Student: The target is a type II toxin-antitoxin system RelE/ParE family toxin from Streptomyces: MYKLRYSPPVEAVWDSLPDQARDEFTRAIAAACDDPWKHTKPRGEDPRDVRRILHLQHTVAGLLIMEAATFGRIYVDSLDYLS

The starting nanobody, numbered sequentially, is: EVQLVESGGGLVQPGGSLRLSCAASGRTSSSYIIGWFRQAPGQEREFVALILLVNGSADYSDSAKGRFTISRDNAKNTVYLQMNSLKPEDTGVYFCAARLLLSSSYRYWGQGTQVTVSS

Computed backbone of the complex, before any changes:
Amino acid sequence: MYKLRYSPPVEAVWDSLPDQARDEFTRAIAAACDDPWKHTKPRGEDPRDVRRILHLQHTVAGLLIMEAATFGRIYVDSLDYLS
Amino acid sequence: EVQLVESGGGLVQPGGSLRLSCAASGRTSSSYIIGWFRQAPGQEREFVALILLVNGSADYSDSAKGRFTISRDNAKNTVYLQMNSLKPEDTGVYFCAARLLLSSSYRYWGQGTQVTVSS
């Protein structure tokens, strides 16, 4: 189980999302925190790339998988609302 | 708006157990995290435990680990804090609070329920 991190710019976008977009992202990011390698796509062609994309109907997010000595973390480094 | 109402506080002897409830109503969603906080007189409010409504994932303060369990009831819009092996230092007012998953602060707070651990 990975711990979730995010930045103030991402929080600002998140705070502005309509409920449907928030609900969709919440389900997807929870799945990613359970198994990010299965539930996200690599940014490039390398399946082991720690830079991941989560592209949903209402949002697209850039994620970074970070392995630490005690647990992994997922950092949401971008979040954009799709109309 | 989300409204939160705590219940289940009371007087208990050291080593005893209590189960707190946090009933949520209003514009709730799976995007909320529900947290428990406590505050003793003259102390700052401190984090106890949280649960993600989307999947039930929980996290605990160091003082709560191994003694307290946070859980949710899918049907009742209610979060529970089971407190075992209670100590006098657990005495305080317990608040439940709600924040959105990617928000930095808890926006909605209950009024609190008193827990007193005394012989």
């Amino acid at each position: 189980m990975y711990k979730l991190r995010y930045s103030p710019p991402v929080e600002a976008v998140w705070d502005s999302l309509p409920d449907q977009a928030r609900d969709e992202f919440t389900r997807a990011i929870a799945a990613a925190c359970d198994d990010p390698w299965k539930h996200t796509k690599p940014r490039g062609e390398d399946p082991r790339d720690v830079r991941r994309i989560l592209h949903l109907q209402h949002t697209v997010a850039g994620l970074l998988i970070m392995e630490a000595a005690t647990f992994g973390r997922i950092y949401v480094d971008s979040l954009d609302y799709l109309s | 708006e989300v409204q939160l109402v705590e219940s289940g506080g009371g007087l208990v002897q050291p080593g005893g157990s209590l189960r707190l409830s946090c009933a949520a109503s209003g514009r709730t969603s799976s995007s909320y995290i529900i947290g428990w906080f406590r505050q003793a007189p003259g102390q700052e409010r401190e984090f106890v435990a949280l649960i993600l409504l989307v999947n039930g994932s929980a996290d605990y303060s160091d003082s709560a680990k191994g003694r307290f369990t946070i859980s949710r009831d899918n049907a009742k819009n209610t979060v529970y804090l089971q407190m075992n092996s209670l100590k006098p230092e657990d005495t305080g007012v317990y608040f439940c609070a709600a924040r959105l998953l990617l928000s930095s602060s808890y926006r909605y707070w209950g009024q609190g329920t008193q827990v007193t651990v005394s012989s």

Tutor: The structures and the verdicts on binding all come from computed predictions, with nothing measured.

Student: What does S31->G/L101->V/S103->Y do to the nanobody?

Tutor: It is predicted to bind far worse, with no reliable pose. Originally, S31 in CDR1 hydrogen-bonds to target D23 and T26. In CDR3, L101 packs against target L4, W14 and T26, while S103 hydrogen-bonds to target Y6 and D15. Any of the substitutions could be responsible, and the start remains the working design.

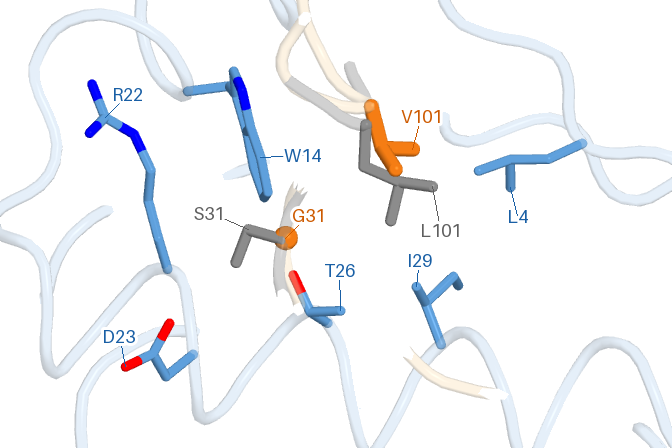
L101->V and S31->G overlaid on the earlier pose near target L4, W14, D23 and T26, with old side chains gray, new ones orange and target residues blue. In every panel, a dashed line is a polar contact in that particular model; a bond that most other predictions lack is treated as absent in the text.

Student: What about S30->V in CDR1?

Tutor: This variant is predicted to bind better and becomes the working design. Serine only grazes target D23 and T26, whereas valine rests against the target's helical D23 and R27, probably using the nonpolar parts of their side chains. Binder S29 also gains a hydrogen bond to D23.

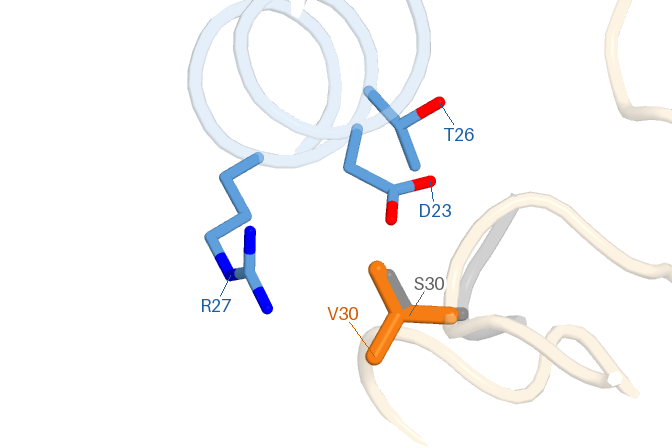
S30->V beside target D23, T26 and R27.

Student: And S103->R?

Tutor: Predicted binding is far worse. Arginine forms salt bridges with target E11 and D15, but serine's hydrogen bonds to target Y6, W14 and D15 go. Binder S104 loses its bonds to E11, and L102 leaves target F25, though its backbone gains a bond to Y6. Complementary charge apparently cannot repay the disturbance to the loop.

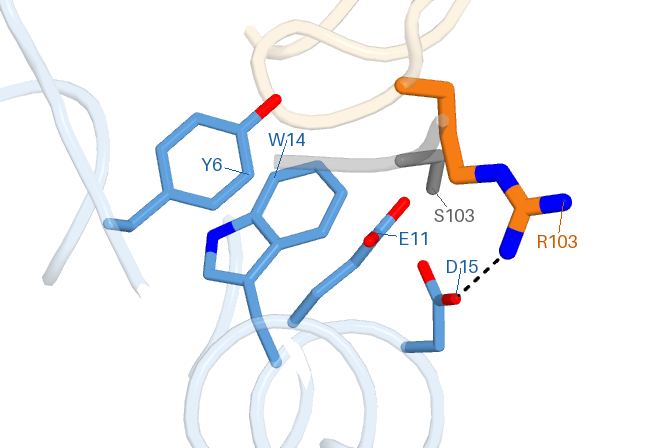
S103->R with target Y6, E11, W14 and D15.

Student: How does V54->F/L100->G/S103->D fare?

Tutor: It is predicted to bind far worse, and no dependable pose emerges. V54 in CDR2 normally sits against target T26, R27 and A30, and L100 in CDR3 against target W14 and R22. Phenylalanine might crowd the helix, or aspartate might repel target D15, but this variant cannot separate the causes.

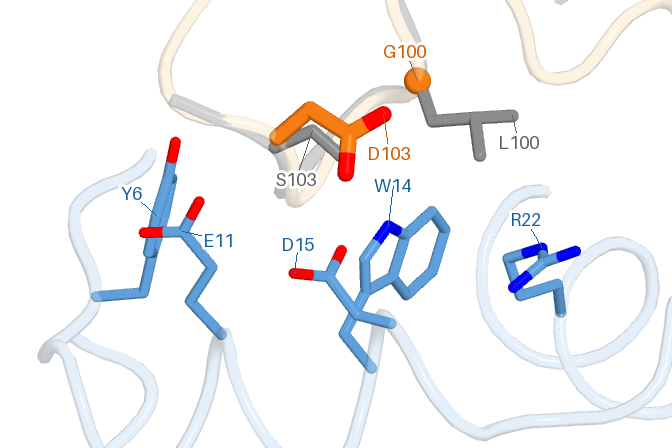
S103->D and L100->G overlaid on the earlier pose near target E11, W14, D15 and R22.

Student: What happens with L100->F/L101->Y/S104->D?

Tutor: The prediction is worse binding. F100 keeps leucine's partners, but Y101 trades target W14 for I29. D104 loses serine's hydrogen bonds to target E11, plausibly because like charges repel, and binder S103 lets go of target D15. The blame cannot be assigned to one substitution.

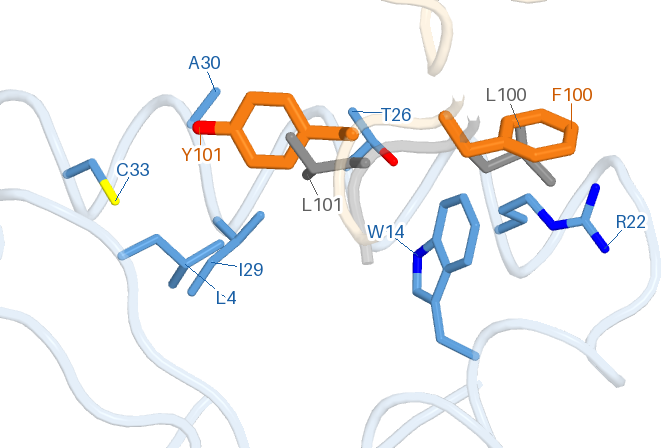
L101->Y and L100->F near target L4, W14, R22, T26 and I29.

Student: What about L100->I alone?

Tutor: That variant is predicted to bind far worse. Leucine lies against target W14 and R22, while its isomer yields no trustworthy pose. Branching next to the backbone may distort CDR3, though there are no new contacts to confirm that.

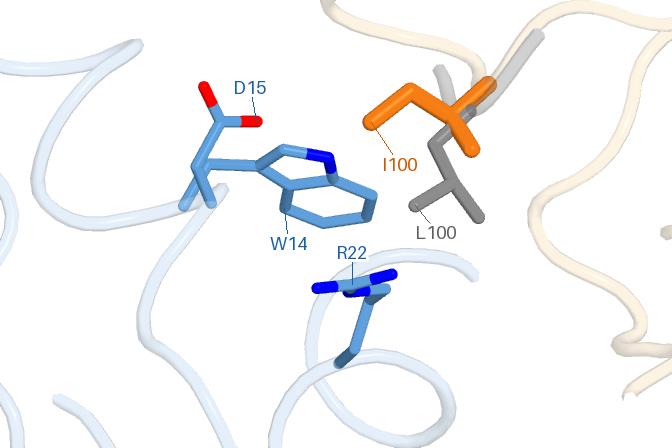
L100->I beside target W14, D15 and R22.

Student: And V30->R?

Tutor: Much worse binding is predicted, without a convincing pose. Valine sits against target D23 and R27. Arginine could in principle pair with the aspartate, but its length and its charge near the target's arginine may be poorly tolerated.

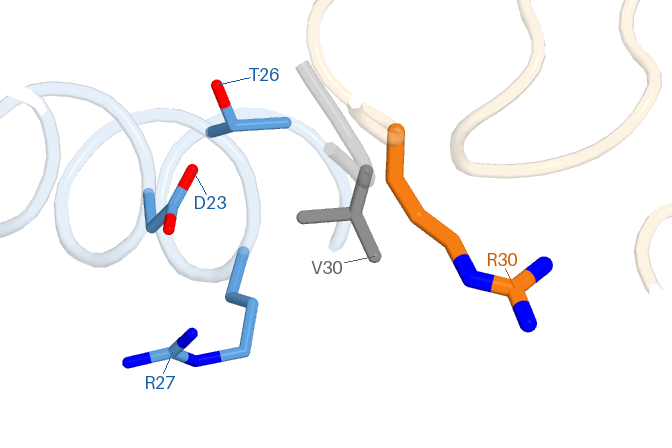
V30->R near target D23, T26 and R27.

Student: What does L100->G do by itself?

Tutor: Predicted binding is about the same, so the working design stays. Glycine gives up target R22 and only brushes W14. Binder S31 loses its hydrogen bonds to target D23 and T26, and S103 its bond to D15. Those contacts seem dispensable here, or glycine's flexibility compensates.

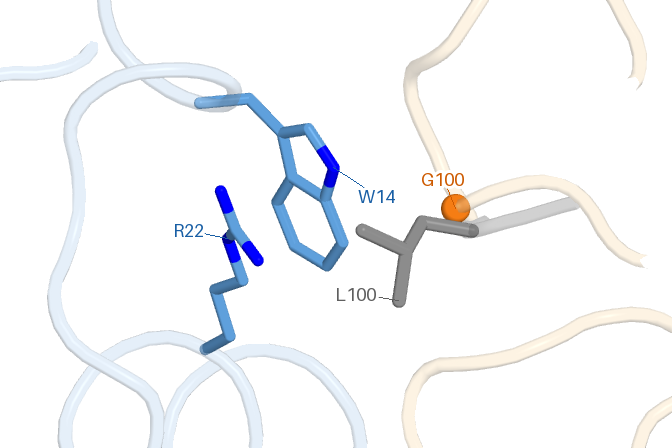
L100->G with target W14 and R22.

Student: And L100->D?

Tutor: It is predicted to bind worse, although aspartate still touches target W14 and forms a salt bridge with R22. The same hydrogen bonds disappear as with glycine, so they alone cannot explain the drop. Shielding a charge from water beside tryptophan may be costly.

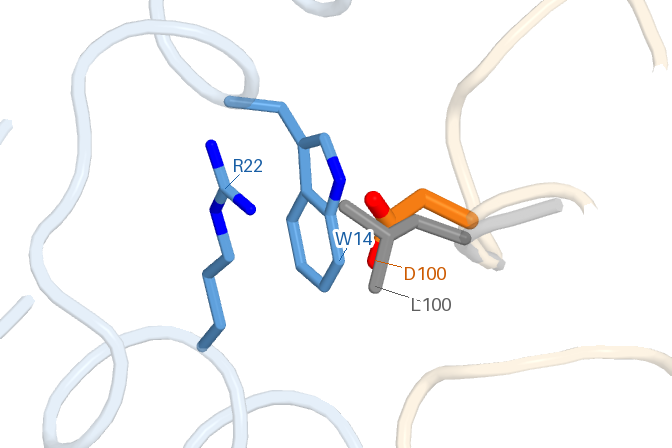
L100->D with target W14 and R22.

Student: How about S31->T/L101->G/L102->T?

Tutor: This combination is predicted to bind far worse and finds no credible pose. L102 in CDR3 normally nestles among the target's aromatic Y6, W14 and F25. Shrinking both leucines plausibly strips out the hydrophobic core of the interface, although T31 may contribute.

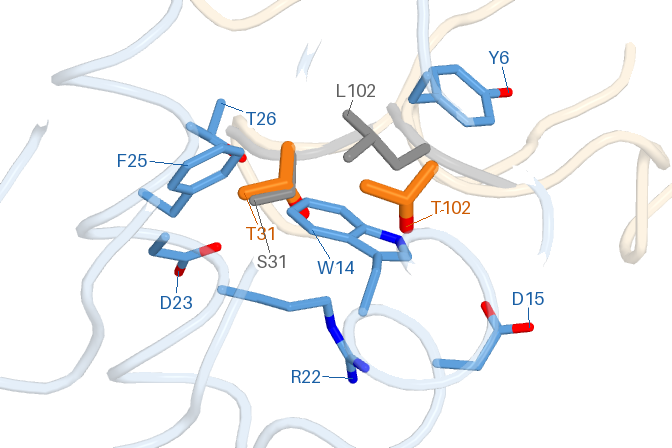
L102->T and S31->T overlaid on the earlier pose near target Y6, W14, D23, F25 and T26.

Student: What about S57->G/L101->I/L102->F?

Tutor: Again, predicted binding is far worse, with the pose uncertain. S57 in CDR2 scarcely reaches target M1, so suspicion falls on the leucine replacements. Both remain hydrophobic, which hints that shape matters too, but neither is isolated.

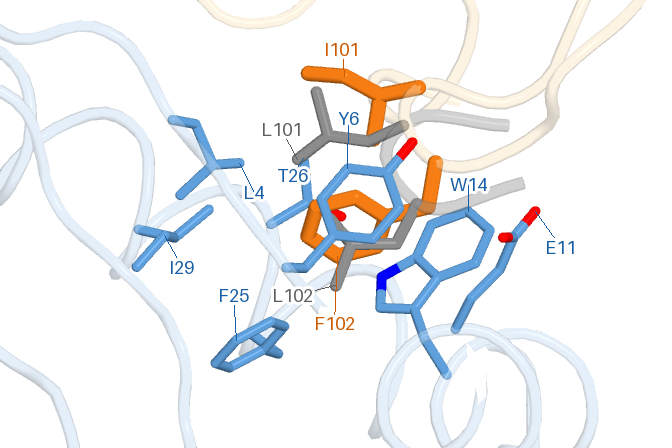
L102->F and L101->I near target L4, Y6, W14, F25 and T26.

Student: And L101->G/S103->K/S104->R?

Tutor: The variant is predicted to bind far worse. K103 makes a salt bridge with target D15 in place of serine's hydrogen bonds, while R104 merely skims target E11. G101 holds no lasting contact, and binder L102 slips off target F25. The new charges do not appear to replace the lost fit.

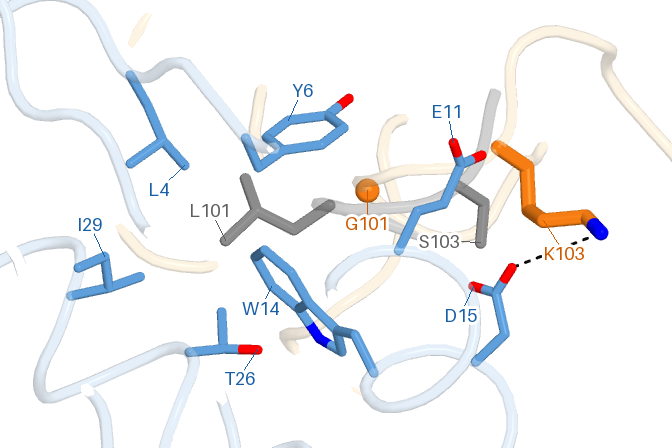
S103->K and L101->G near target L4, E11, W14 and D15.

Student: What comes of L100->P?

Tutor: Worse binding is predicted. Proline keeps target W14 but loses R22, and binder R107 gains a salt bridge with target D15. S31 and S103 shed the same bonds as with glycine, so proline's rigid backbone is a likelier explanation.

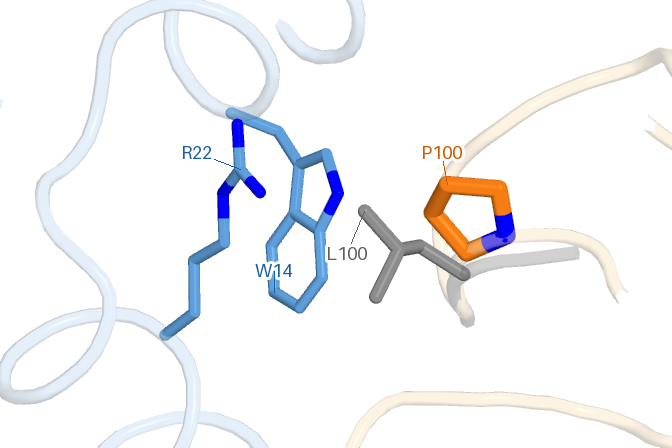
L100->P beside target W14 and R22.

Student: What about L102->Y?

Tutor: It is predicted to bind far worse, and no pose can be trusted. A bulky ring with a polar hydroxyl may not fit the space leucine fills among target Y6, W14 and F25.

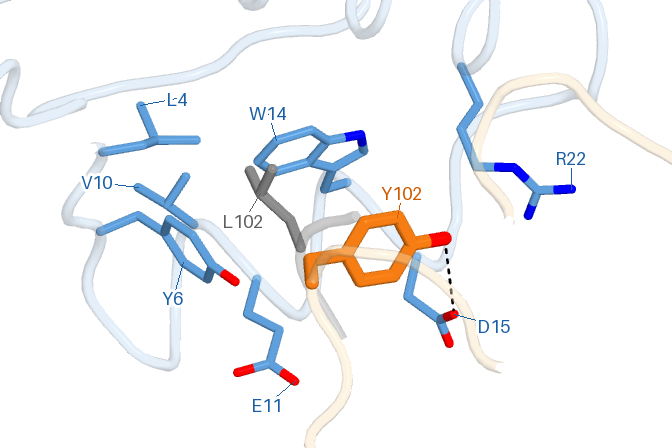
L102->Y near target L4, Y6, V10 and W14.

Student: And L102->S?

Tutor: Here too the prediction is far worse binding, with no settled pose. Small, polar serine would probably leave that aromatic pocket unfilled. Together with tyrosine, it suggests that the site needs a medium-sized nonpolar side chain.

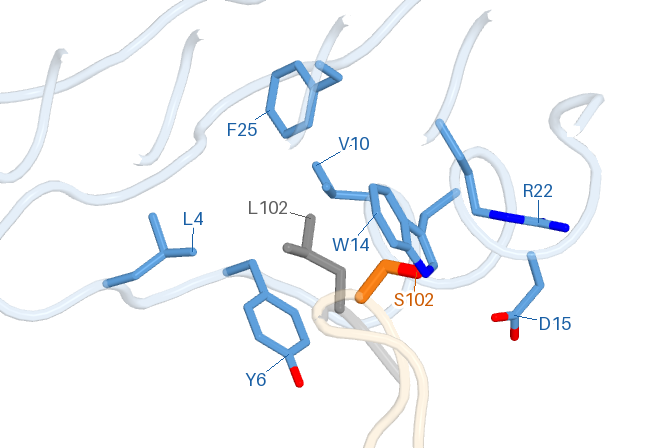
L102->S overlaid on the earlier pose near target Y6, W14 and F25.

Student: How does S31->P/L100->K/S104->R do?

Tutor: Predicted binding is far worse, and the pose is unreliable. Proline removes the hydroxyl that bonds to target D23 and T26, lysine brings positive charge toward target R22, and arginine replaces the serine holding target E11. Their effects cannot be untangled.

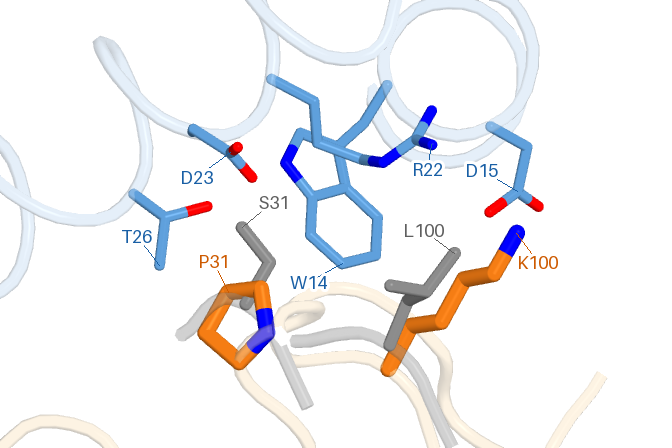
S31->P and L100->K near target W14, R22, D23 and T26.

Student: What about S29->T in CDR1?

Tutor: This one is predicted to bind better and becomes the working design. Both residues hydrogen-bond to target D23, so the contacts do not clearly explain the gain. Threonine's extra methyl may steady the loop or add a little packing.

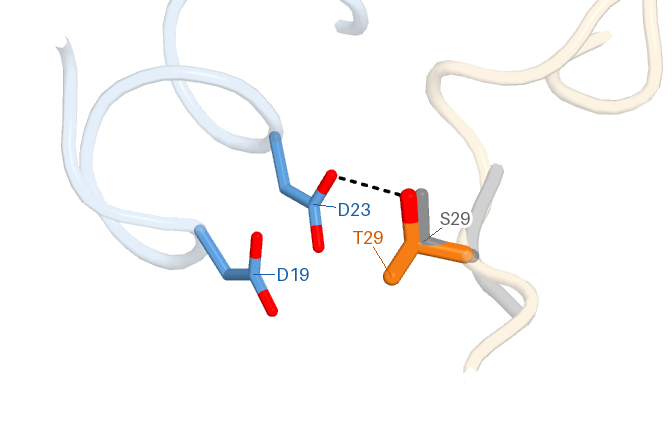
S29->T beside target D19 and D23.

Student: And T28->I/R99->K/L100->G?

Tutor: Better binding is predicted, and all three substitutions enter the working design. Position 28 in CDR1 has no steady target contact before or after, and position 99 in CDR3 only grazes target Y6 either way. G100 gives up leucine's packing, while binder S31 exchanges its hydrogen bonds for packing against target R22. The contacts leave the gain unexplained. Glycine alone was neutral earlier, so the other substitutions, or the combination, may be responsible.

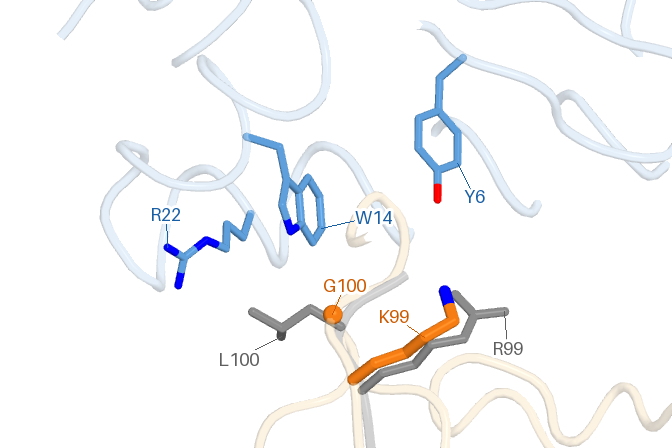
L100->G and R99->K near target Y6, W14 and R22.

Student: What does T29->F do?

Tutor: It is predicted to bind worse and is not kept. Phenylalanine lies against target D19 and D23, and binder S31 picks up target T26, but threonine's hydrogen bond to D23 is gone. This acidic patch seems to prefer a hydroxyl to a nonpolar ring.

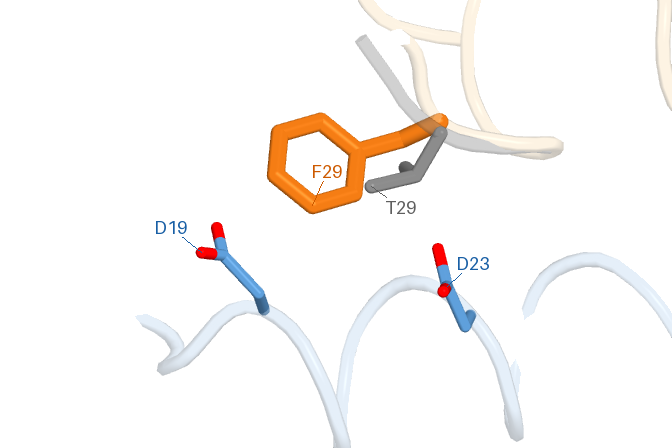
T29->F beside target D19 and D23.

Student: Which design is best overall?

Tutor: The one carrying T28->I/S29->T/S30->V/R99->K/L100->G, which has a confidently modelled interface and is predicted to bind far better than the start: EVQLVESGGGLVQPGGSLRLSCAASGRITVSYIIGWFRQAPGQEREFVALILLVNGSADYSDSAKGRFTISRDNAKNTVYLQMNSLKPEDTGVYFCAAKGLLSSSYRYWGQGTQVTVSS

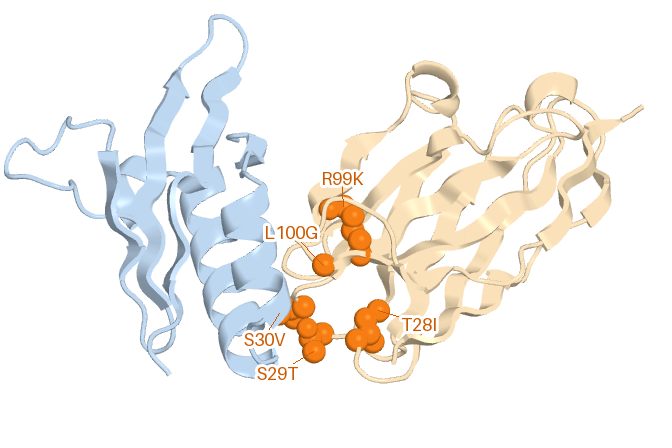
The final complex, with the target pale blue, the binder pale orange and side chains that differ from the start as orange spheres.

Student: So what does this target want from a binder?

Tutor: The predictions favor a CDR3 with leucines at 101 and 102, covering target L4, Y6, W14, F25 and T26, followed by small serines at 103 and 104 that hydrogen-bond to target Y6 and E11. The evidence is most direct for 102 and 103, since 101 and 104 change only in combinations.

Along the target's helix, they favor threonine at 29 for its bond to target D23, and compact valine at 30. Binder R27 keeps its salt bridge to target D19 and V54 keeps its packing, though neither is tested alone. Position 100 accepts leucine or glycine.

They disfavor isoleucine, proline or aspartate at 100, tyrosine or serine at 102, phenylalanine at 29, and arginine at 30 or 103. On this surface, a new salt bridge is not predicted to make up for a disturbed fit.